The target is a DUF3263 domain-containing protein from Actinomycetes.

Target sequence: MTSIMTTELLDFEEQWPRWSGRKDEAIRARFGVPPARYFQLLEHAIDTREALEARPILVRRLLRQRAVGGRRNAS

Starting antibody Fv, numbered sequentially along each chain: VH: EVQLQQSGAELVKPGASVKLSCTASGFTITLYWIHWVKQRPEQGLEWIGRIIPIVDITKYDPKFQGKATITADTSSNTAYLQLSSLTSEDTAVYYCARLKDDAYWGQGTTLTVSS VL: DIVLTQSQKFMSTSVGDRVSVTCKASQNIYDYLAWYQQKPGQSPKALIYSATNRHSGVPDRFTGSGSGTDFTLTISNVQSEDLAEYFCQQDDDKPLTFGGGTKLEIK

Modelled complex:
């Protein structure tokens, strides 16, 4: 589902900042994809200039969270 | 006009270190991922890593961890690649680049490591 | 690491022909694939991003297609200036990886 817009992913992350079973269910309900695919899409979105310009504070936090853990779910 | 101007060719001895530069014009590197890529005739193109200068975060291919250090200086609009403990395997052309939908490659820097 | 395989190392064609360069990924990379052209003595030039989108200034005779694991760069009406090496590159996961390249020769 590469047609999901970057802004939609970022809005969702602002609403659901922590990983949880409830977030996983919300991901399935909102995007129609498994949580693993959602996080792949999120990683692609935060690795763009578009996302960094649109939501600089959120994207900088997400970039730092993923860099520190060295794992996909390090925050 | 977008341009990535890389530093000139280097001839260095094994065991030394070198720092290659990549200066942007026509855009500011602050909000761009600047990538470094190694090219050798028999091994093709190998991604070394990238930096996003606004948050000073880097990512490396594990093969280059400890070999390469990527930095940026936003005041001079320049990204750098430092290579340490040079061997003949480091002889290559090194490119800096923006990738994805905004792709642009520098002209490359030839590094020769020779005893 | 995601391996990109370009099974044809060399291809030969004639001006006006249609040629297809293939790239196979070792796992699903969706549409996170780019194509580059590198002419002798030059740095790579971007042709295609996201599997199918041409970069600005790229002639429309260059077409990217495919998704998942099988990708194709098609060059229609081949011109003499298309003599180059063509590389695919994925950006689905780190480290970013490149195909081994396909050298296109023009008879």
């Amino acid at each position: 589902m590469t047609s999901i817009m970057t802004t939609e992913l970022l809005d969702f992350e602002e609403q659901w900042p922590r990983w949880s079973g409830r977030k996983d269910e919300a991901i399935r309900a909102r995007f129609g994809v498994p949580p693993a695919r959602y996080f792949q899409l999120l990683e692609h979105a935060i690795d763009t200039r578009e996302a960094l310009e649109a939501r600089p504070i959120l994207v900088r936090r997400l970039l730092r969270q993923r860099a520190v853990g060295g794992r996909r779910n390090a925050s | 006009e977008v341009q990535l101007q890389q530093s000139g060719a280097e001839l260095v001895k094994p065991g030394a270190s070198v720092k290659l530069s990549c200066t942007a014009s026509g855009f500011t590197i602050t909000l761009y991922w600047i990538h470094w890529v190694k090219q050798r005739p028999e091994q093709g193109l190998e991604w070394i890593g990238r930096i996003i200068p606004i948050v000073d975060i880097t990512k490396y291919d594990p093969k280059f961890q400890g070999k390469a250090t990527i930095t940026a200086d936003t005041s001079s609009n320049t990204a750098y690649l430092q290579l340490s403990s040079l061997t003949s395997e480091d002889t290559a052309v090194y490119y800096c680049a923006r990738l994805k939908d905004d792709a642009y490659w520098g002209q490359g820097t030839t590094l020769t490591v020779s005893s | 690491d995601i391996v990109l395989t370009q099974s044809q190392k060399f291809m030969s064609t004639s001006v006006g022909d249609r040629v297809s360069v293939t790239c196979k990924a070792s796992q699903n990379i969706y549409d996170y694939l780019a194509w580059y052209q590198q002419k002798p003595g030059q740095s790579p030039k971007a042709l295609i991003y996201s599997a199918t989108n041409r970069h600005s200034g790229v002639p429309d005779r260059f077409t990217g297609s495919g998704s998942g694991t099988d990708f194709t760069l098609t060059i229609s009406n081949v011109q003499s200036e298309d003599l180059a090496e063509y590389f695919c590159q994925q950006d689905d996961d780190k480290p970013l990886t490149f195909g081994g390249g396909t050298k296109l020769e023009i008879k």

All structures and binding outcomes here come from computational prediction, and none has been measured.

## Variant 1: light 94

Changing K to Q at light position 94, in CDR-L3, is predicted to impair binding severely. Light K94 forms a salt bridge with target D47, and with glutamine in its place the complex cannot be modelled reliably. The starting arrangement may depend on that charge pair, which a neutral amide cannot reproduce. The lysine stays.

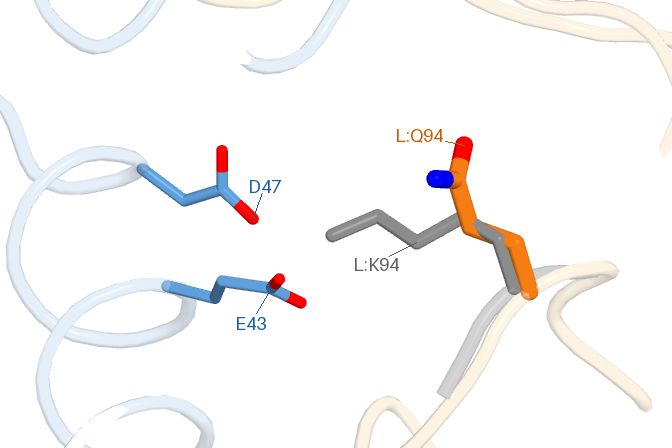
K to Q at light 94 near target E43 and D47, with the old side chain gray, the new one orange and target residues blue. Each close-up shows one of several predicted models, with close polar atoms joined by dashes; the text goes by what most predictions agree on, which may be fewer bonds.

## Variant 2: light 92

With D to Y at light position 92, the variant ranks about level with the starting design. The aspartate makes side-chain and backbone hydrogen bonds with target H44. Tyrosine keeps the backbone bond, lays its ring against H44 and hydrogen-bonds to target Q40, while light Y30 loses its hydrogen bond to target R37. Gains and losses may cancel, and the change is not kept.

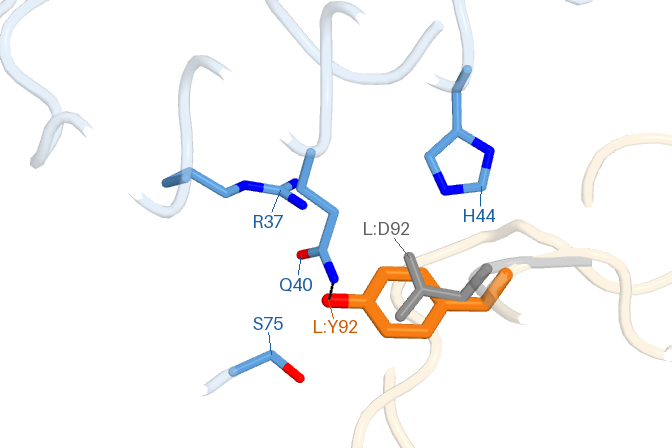
D to Y at light 92, with target R37, Q40, H44 and S75.

## Variant 3: heavy 54 and 57, light 31 and 94

This variant combines I to T at heavy 54, I to L at heavy 57, D to S at light 31 and K to R at light 94. It ranks far lower than the starting design.

Originally, heavy I54 rests on target L52, heavy I57 on target L63 and R64, and light D31 on target T2. No dependable binding arrangement emerges, even though arginine preserves the charge at light 94. The loss cannot be assigned to any one change, and all are dropped.

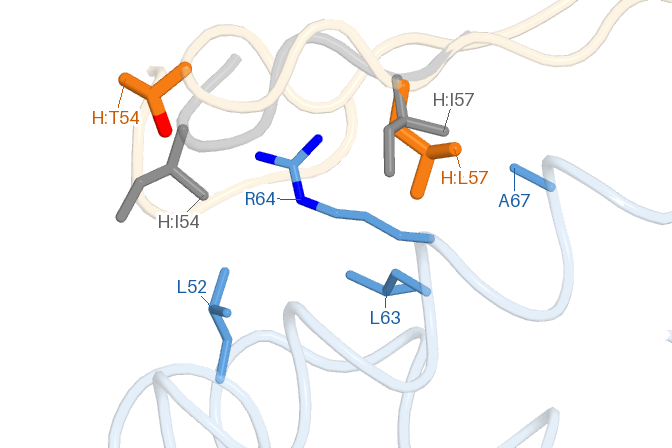
I to L at heavy 57 and I to T at heavy 54, overlaid on the earlier design's pose, with target L52, L63, R64 and A67.

## Variant 4: heavy 54, light 92, 95 and 96

The changes are I to V at heavy 54, D to Y at light 92, P to I at light 95 and L to Y at light 96. Together they outperform the starting design in silico.

The antibody shifts on the target. Heavy V54 meets target R60 where isoleucine met L52, and heavy I52 gains contact with target L63. Light Y92 lies against target Q40 and H44, hydrogen-bonding to Q40 and keeping the backbone bond to H44. Light 95 makes no lasting contact before or after, and light Y96 only grazes target D47.

The light Y30 hydrogen bond to target R37 and the light K94 salt bridge both disappear, so this arrangement does without them. Tyrosine at light 92 was neutral alone, which suggests that the gain involves the other changes. This becomes the best design so far.

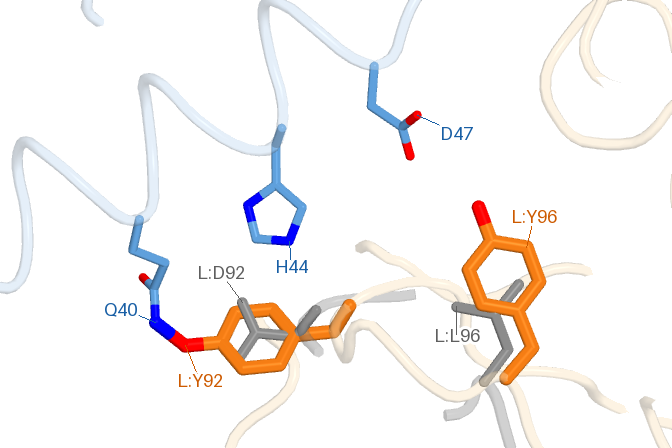
D to Y at light 92 and L to Y at light 96, with target Q40, H44 and D47.

## Variant 5: heavy 31 and 57, light 30 and 92

Predicted affinity is much lower with L to E at heavy 31, I to A at heavy 57, Y to P at light 30 and Y to F at light 92.

In the best design so far, heavy L31 touches target L52, heavy I57 covers target L63, R64 and A67, and light Y30 leans on target R37. The variant has no reliable placement. A charge beside target L52, smaller contact surfaces or proline's backbone constraint could each contribute. None of the changes is kept.

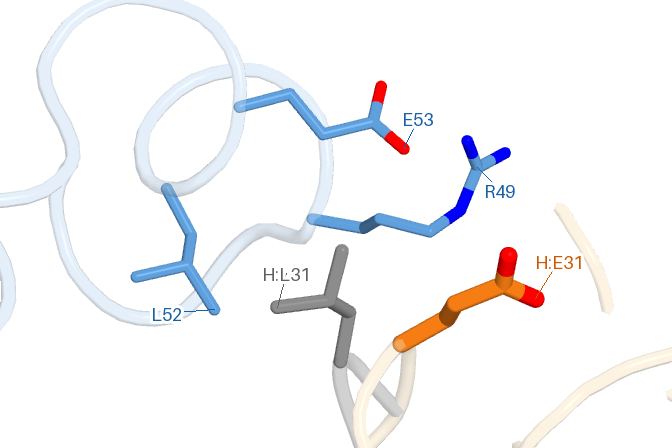
L to E at heavy 31, overlaid on the earlier design's pose, with target R49, L52 and E53.

## Variant 6: heavy 31 and 55, light 91 and 96

Here L to I at heavy 31 and V to T at heavy 55 join D to L at light 91 and Y to F at light 96. The set is expected to reduce affinity sharply, and is discarded.

The modelled interface is too uncertain to interpret. Threonine adds a hydroxyl where heavy V55 lay against target R60 and R64, while the replaced light residues only brushed target H44 and D47. These contacts do not identify the cause.

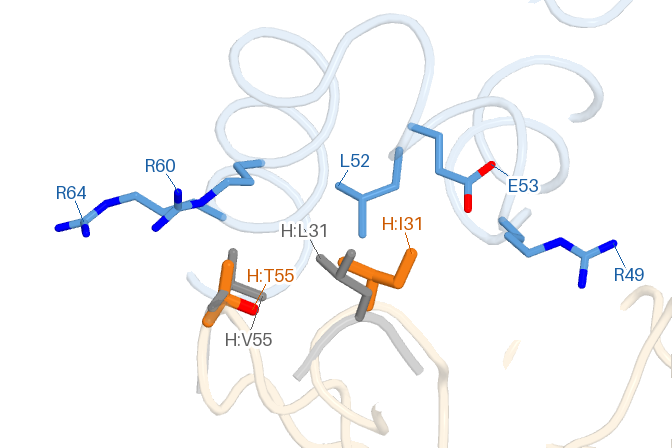
L to I at heavy 31 and V to T at heavy 55, with target R49, L52, E53, R60 and R64.

## Variant 7: heavy 102, light 91, 94 and 96

A variant with D to G at heavy 102, D to S at light 91, K to E at light 94 and Y to P at light 96 underperforms badly in silico.

Glycine removes the CDR-H3 carboxylate that pairs with target R49, and light E94 brings negative charge near target E43. Either could hurt, as could proline in CDR-L3, but no trustworthy complex is available to tell. The best design so far stands.

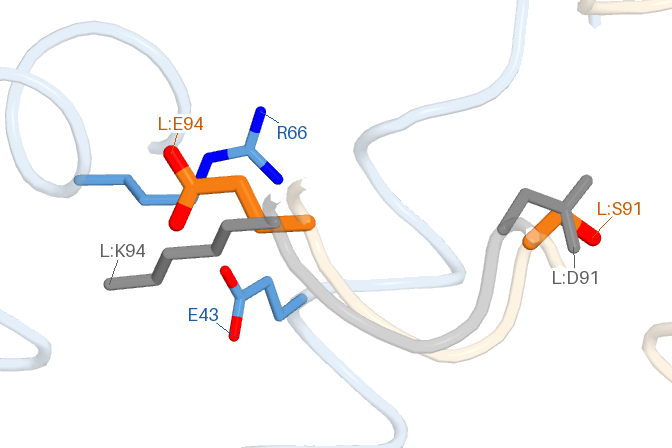
D to S at light 91 and K to E at light 94, overlaid on the earlier design's pose, with target E43 and R66.

## Variant 8: light 92

On its own, Y to F at light 92 is predicted to improve binding. Phenylalanine gives up the hydrogen bond to target Q40 but keeps the ring contact and backbone bond with target H44. The hydroxyl thus appears dispensable, perhaps because its bond does not repay the cost of shedding water. This also suggests that the other changes drove the loss in variant 5. Light F92 is carried forward.

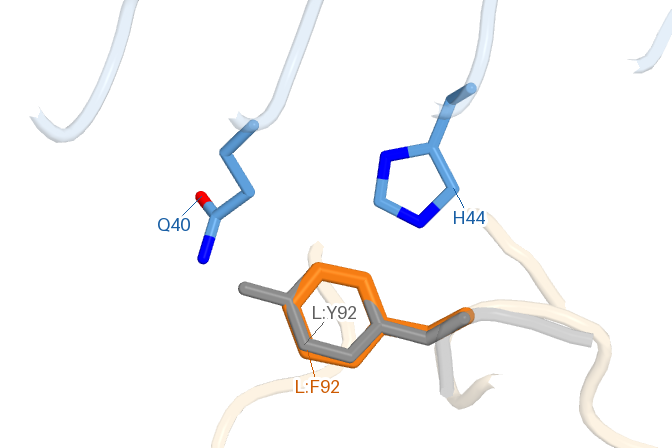
Y to F at light 92, with target Q40 and H44.

## Variant 9: heavy 33

The single change W to D at heavy 33, in CDR-H1, ranks far lower. Tryptophan hydrogen-bonds to target D47 and spreads across D47, T48, L52 and L63. Aspartate would remove that broad surface and put an acid beside an acid, which may explain why no convincing complex forms in the model. Heavy W33 stays.

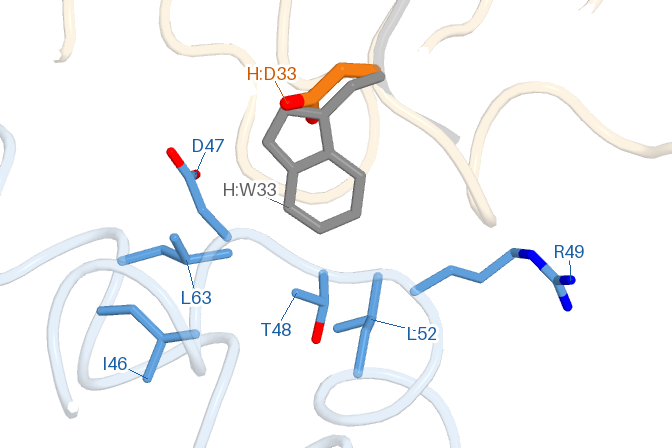
W to D at heavy 33, overlaid on the earlier design's pose, with target I46, D47, T48, R49, L52 and L63.

## Variant 10: light 94

K to Q at light 94, now made on the best design so far, is expected to enhance affinity. The lysine only skims target E43, whereas glutamine lies against target R66 and hydrogen-bonds to it.

The contrast with variant 1 probably reflects context: lysine no longer has a salt bridge to lose, and a neutral amide suits a nearby arginine better than a positive charge does. Light Q94 is kept.

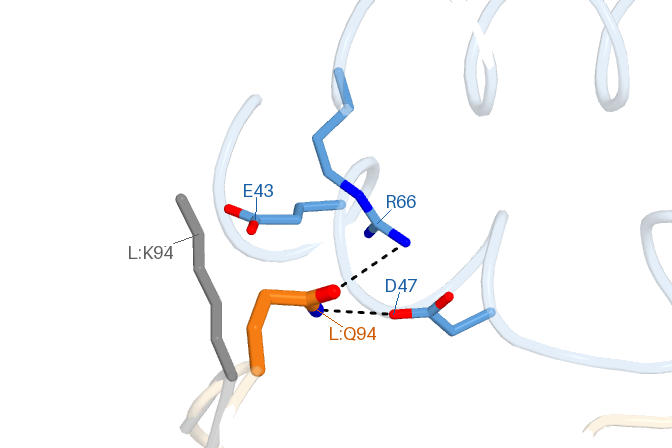
K to Q at light 94, with target E43, D47 and R66.

## Variant 11: heavy 33, 55 and 100, light 91

Combining W to S at heavy 33, V to Q at heavy 55, K to Y at heavy 100 and D to L at light 91 gives much lower predicted affinity.

Heavy W33 had been against target D47 and heavy V55 against target R60, with the other two positions at the fringe of target H44. The variant cannot be placed with any certainty. Losing tryptophan is a plausible cause given variant 9, though it is not isolated here. The set is dropped.

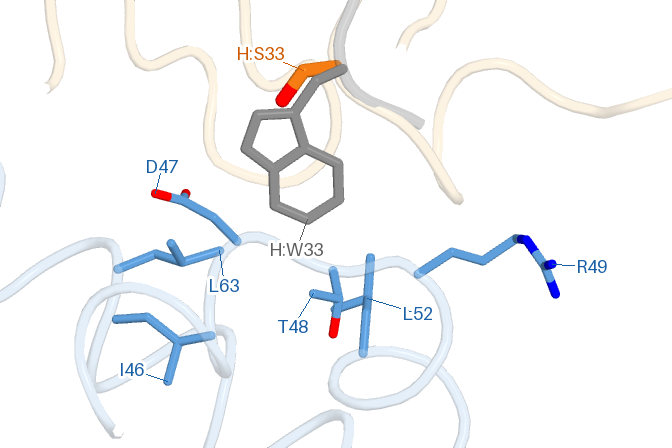
W to S at heavy 33, overlaid on the earlier design's pose, with target I46, D47, T48, R49, L52 and L63.

## Variant 12: heavy 31, light 91

With L to I at heavy 31 and D to S at light 91, the variant ranks higher. Leucine touched target L52, while isoleucine also reaches target R49 and E53. Light 91 remains marginal to target H44. Heavy Y32 loses a hydrogen bond to target R49, and light Q94 moves from target R66 to a hydrogen bond with D47.

The branched isoleucine may fit this patch better, but removing the light-chain charge could matter too. Both changes appeared earlier in low-ranking combinations, so a group's outcome says little about each member. Both are carried forward.

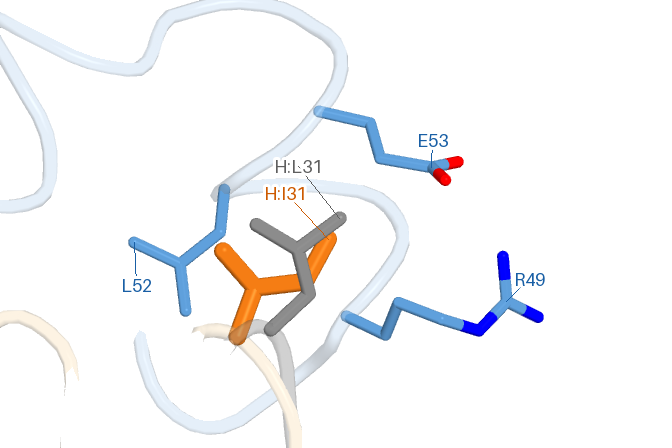
L to I at heavy 31, with target R49, L52 and E53.

## Variant 13: heavy 50 and 57, light 30 and 94

R to K at heavy 50, I to M at heavy 57, Y to E at light 30 and Q to E at light 94 are together predicted to impair binding greatly.

Heavy K50 preserves the salt bridge to target D47, and light E30 exchanges ring contacts with target R37 and Q40 for a salt bridge to R37. However, heavy M57 leaves target L63 and R64 for R66 while still touching A67, and heavy W33 also loses L63. Light E94 loses the hydrogen bond to target D47, possibly through repulsion. New polar contacts apparently do not offset these losses, and nothing is kept.

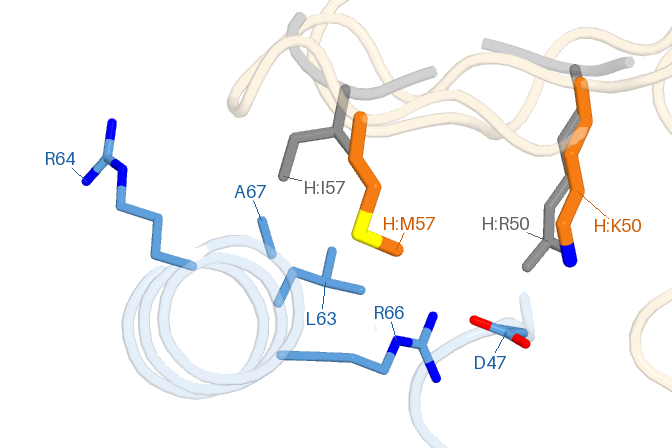
I to M at heavy 57 and R to K at heavy 50, with target D47, L63, R64, R66 and A67.

## Variant 14: light 32

Changing Y to G at light 32, in CDR-L1, lowers predicted affinity. The tyrosine ring rests on target H44, which glycine cannot reach. Light Q94 also swings from target D47 toward E43 and R66. Aromatic cover for target H44 seems useful, although glycine may loosen the loop as well. The tyrosine stays.

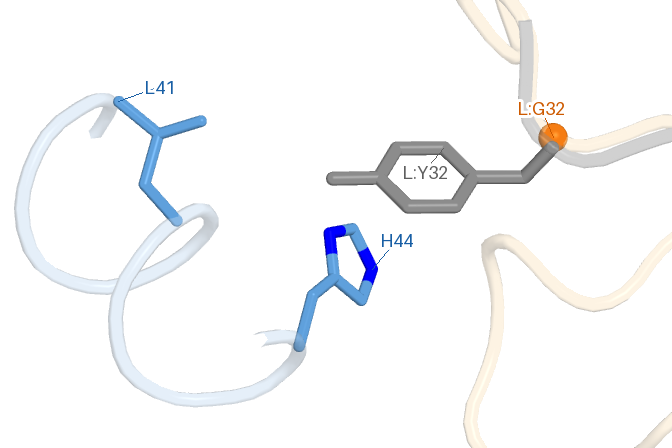
Y to G at light 32, with target L41 and H44.

## Variant 15: heavy 31, 32 and 55, light 94

This variant carries I to M at heavy 31, Y to S at heavy 32, V to I at heavy 55 and Q to L at light 94. It underperforms the best design so far in silico.

Heavy M31 keeps target L52 and E53 but loses R49, which heavy S32 scarcely reaches. Heavy I55 contacts target R60, L63 and R64 just as valine did. Light L94 rests on target R66 instead of hydrogen-bonding to D47, and the heavy R50 salt bridge to D47 is lost. Thinner contact around target R49 and D47 may explain the decline. The changes are dropped.

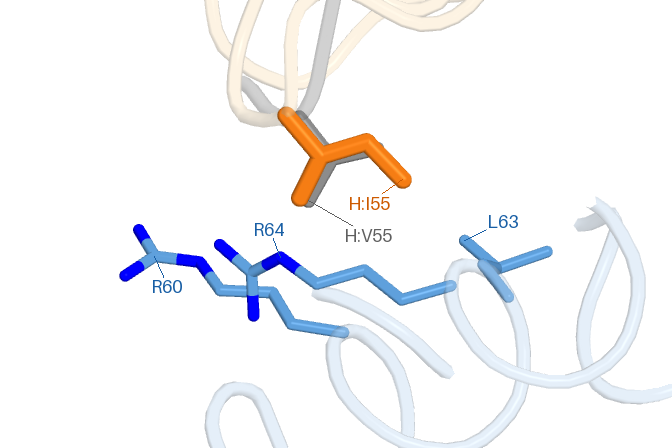
V to I at heavy 55, with target R60, L63 and R64.

## The final design

Variant 12 is the best overall and ranks far higher than the start, with a confidently predicted interface.

Final sequence: VH: EVQLQQSGAELVKPGASVKLSCTASGFTITIYWIHWVKQRPEQGLEWIGRIIPVVDITKYDPKFQGKATITADTSSNTAYLQLSSLTSEDTAVYYCARLKDDAYWGQGTTLTVSS VL: DIVLTQSQKFMSTSVGDRVSVTCKASQNIYDYLAWYQQKPGQSPKALIYSATNRHSGVPDRFTGSGSGTDFTLTISNVQSEDLAEYFCQQSFDQIYTFGGGTKLEIK

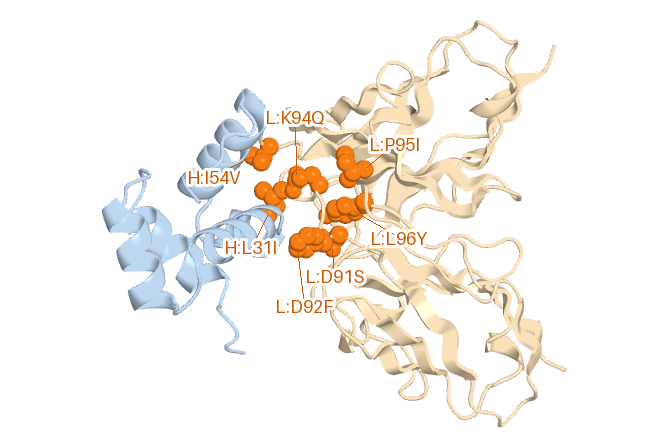
The whole final complex, with the target pale blue, the binder pale orange and side chains that differ from the start as orange spheres.

## What the target wants

The predictions favor a mix of polar anchors and nonpolar cover on a mostly helical surface. Target D47 takes a salt bridge from heavy R50 and hydrogen bonds from heavy W33, heavy K100 and light Q94. Target R49 pairs with heavy D102 and is flanked by heavy I31 and Y32. Target H44 suits aromatic neighbors, light Y32 and F92, while light Y30 covers target R37 and Q40. Branched hydrophobic residues at heavy 52, 54, 55 and 57 fit the stretch formed by target L52, R60, L63, R64 and A67.

Single changes give the firmest guidance: keep the rings at heavy 33 and light 32, prefer phenylalanine to tyrosine at light 92, and use glutamine at light 94 only once lysine's salt bridge is gone. The predictions also disfavor acids near target D47 and, more tentatively because the evidence comes from combinations, trading nonpolar contacts for small or polar side chains.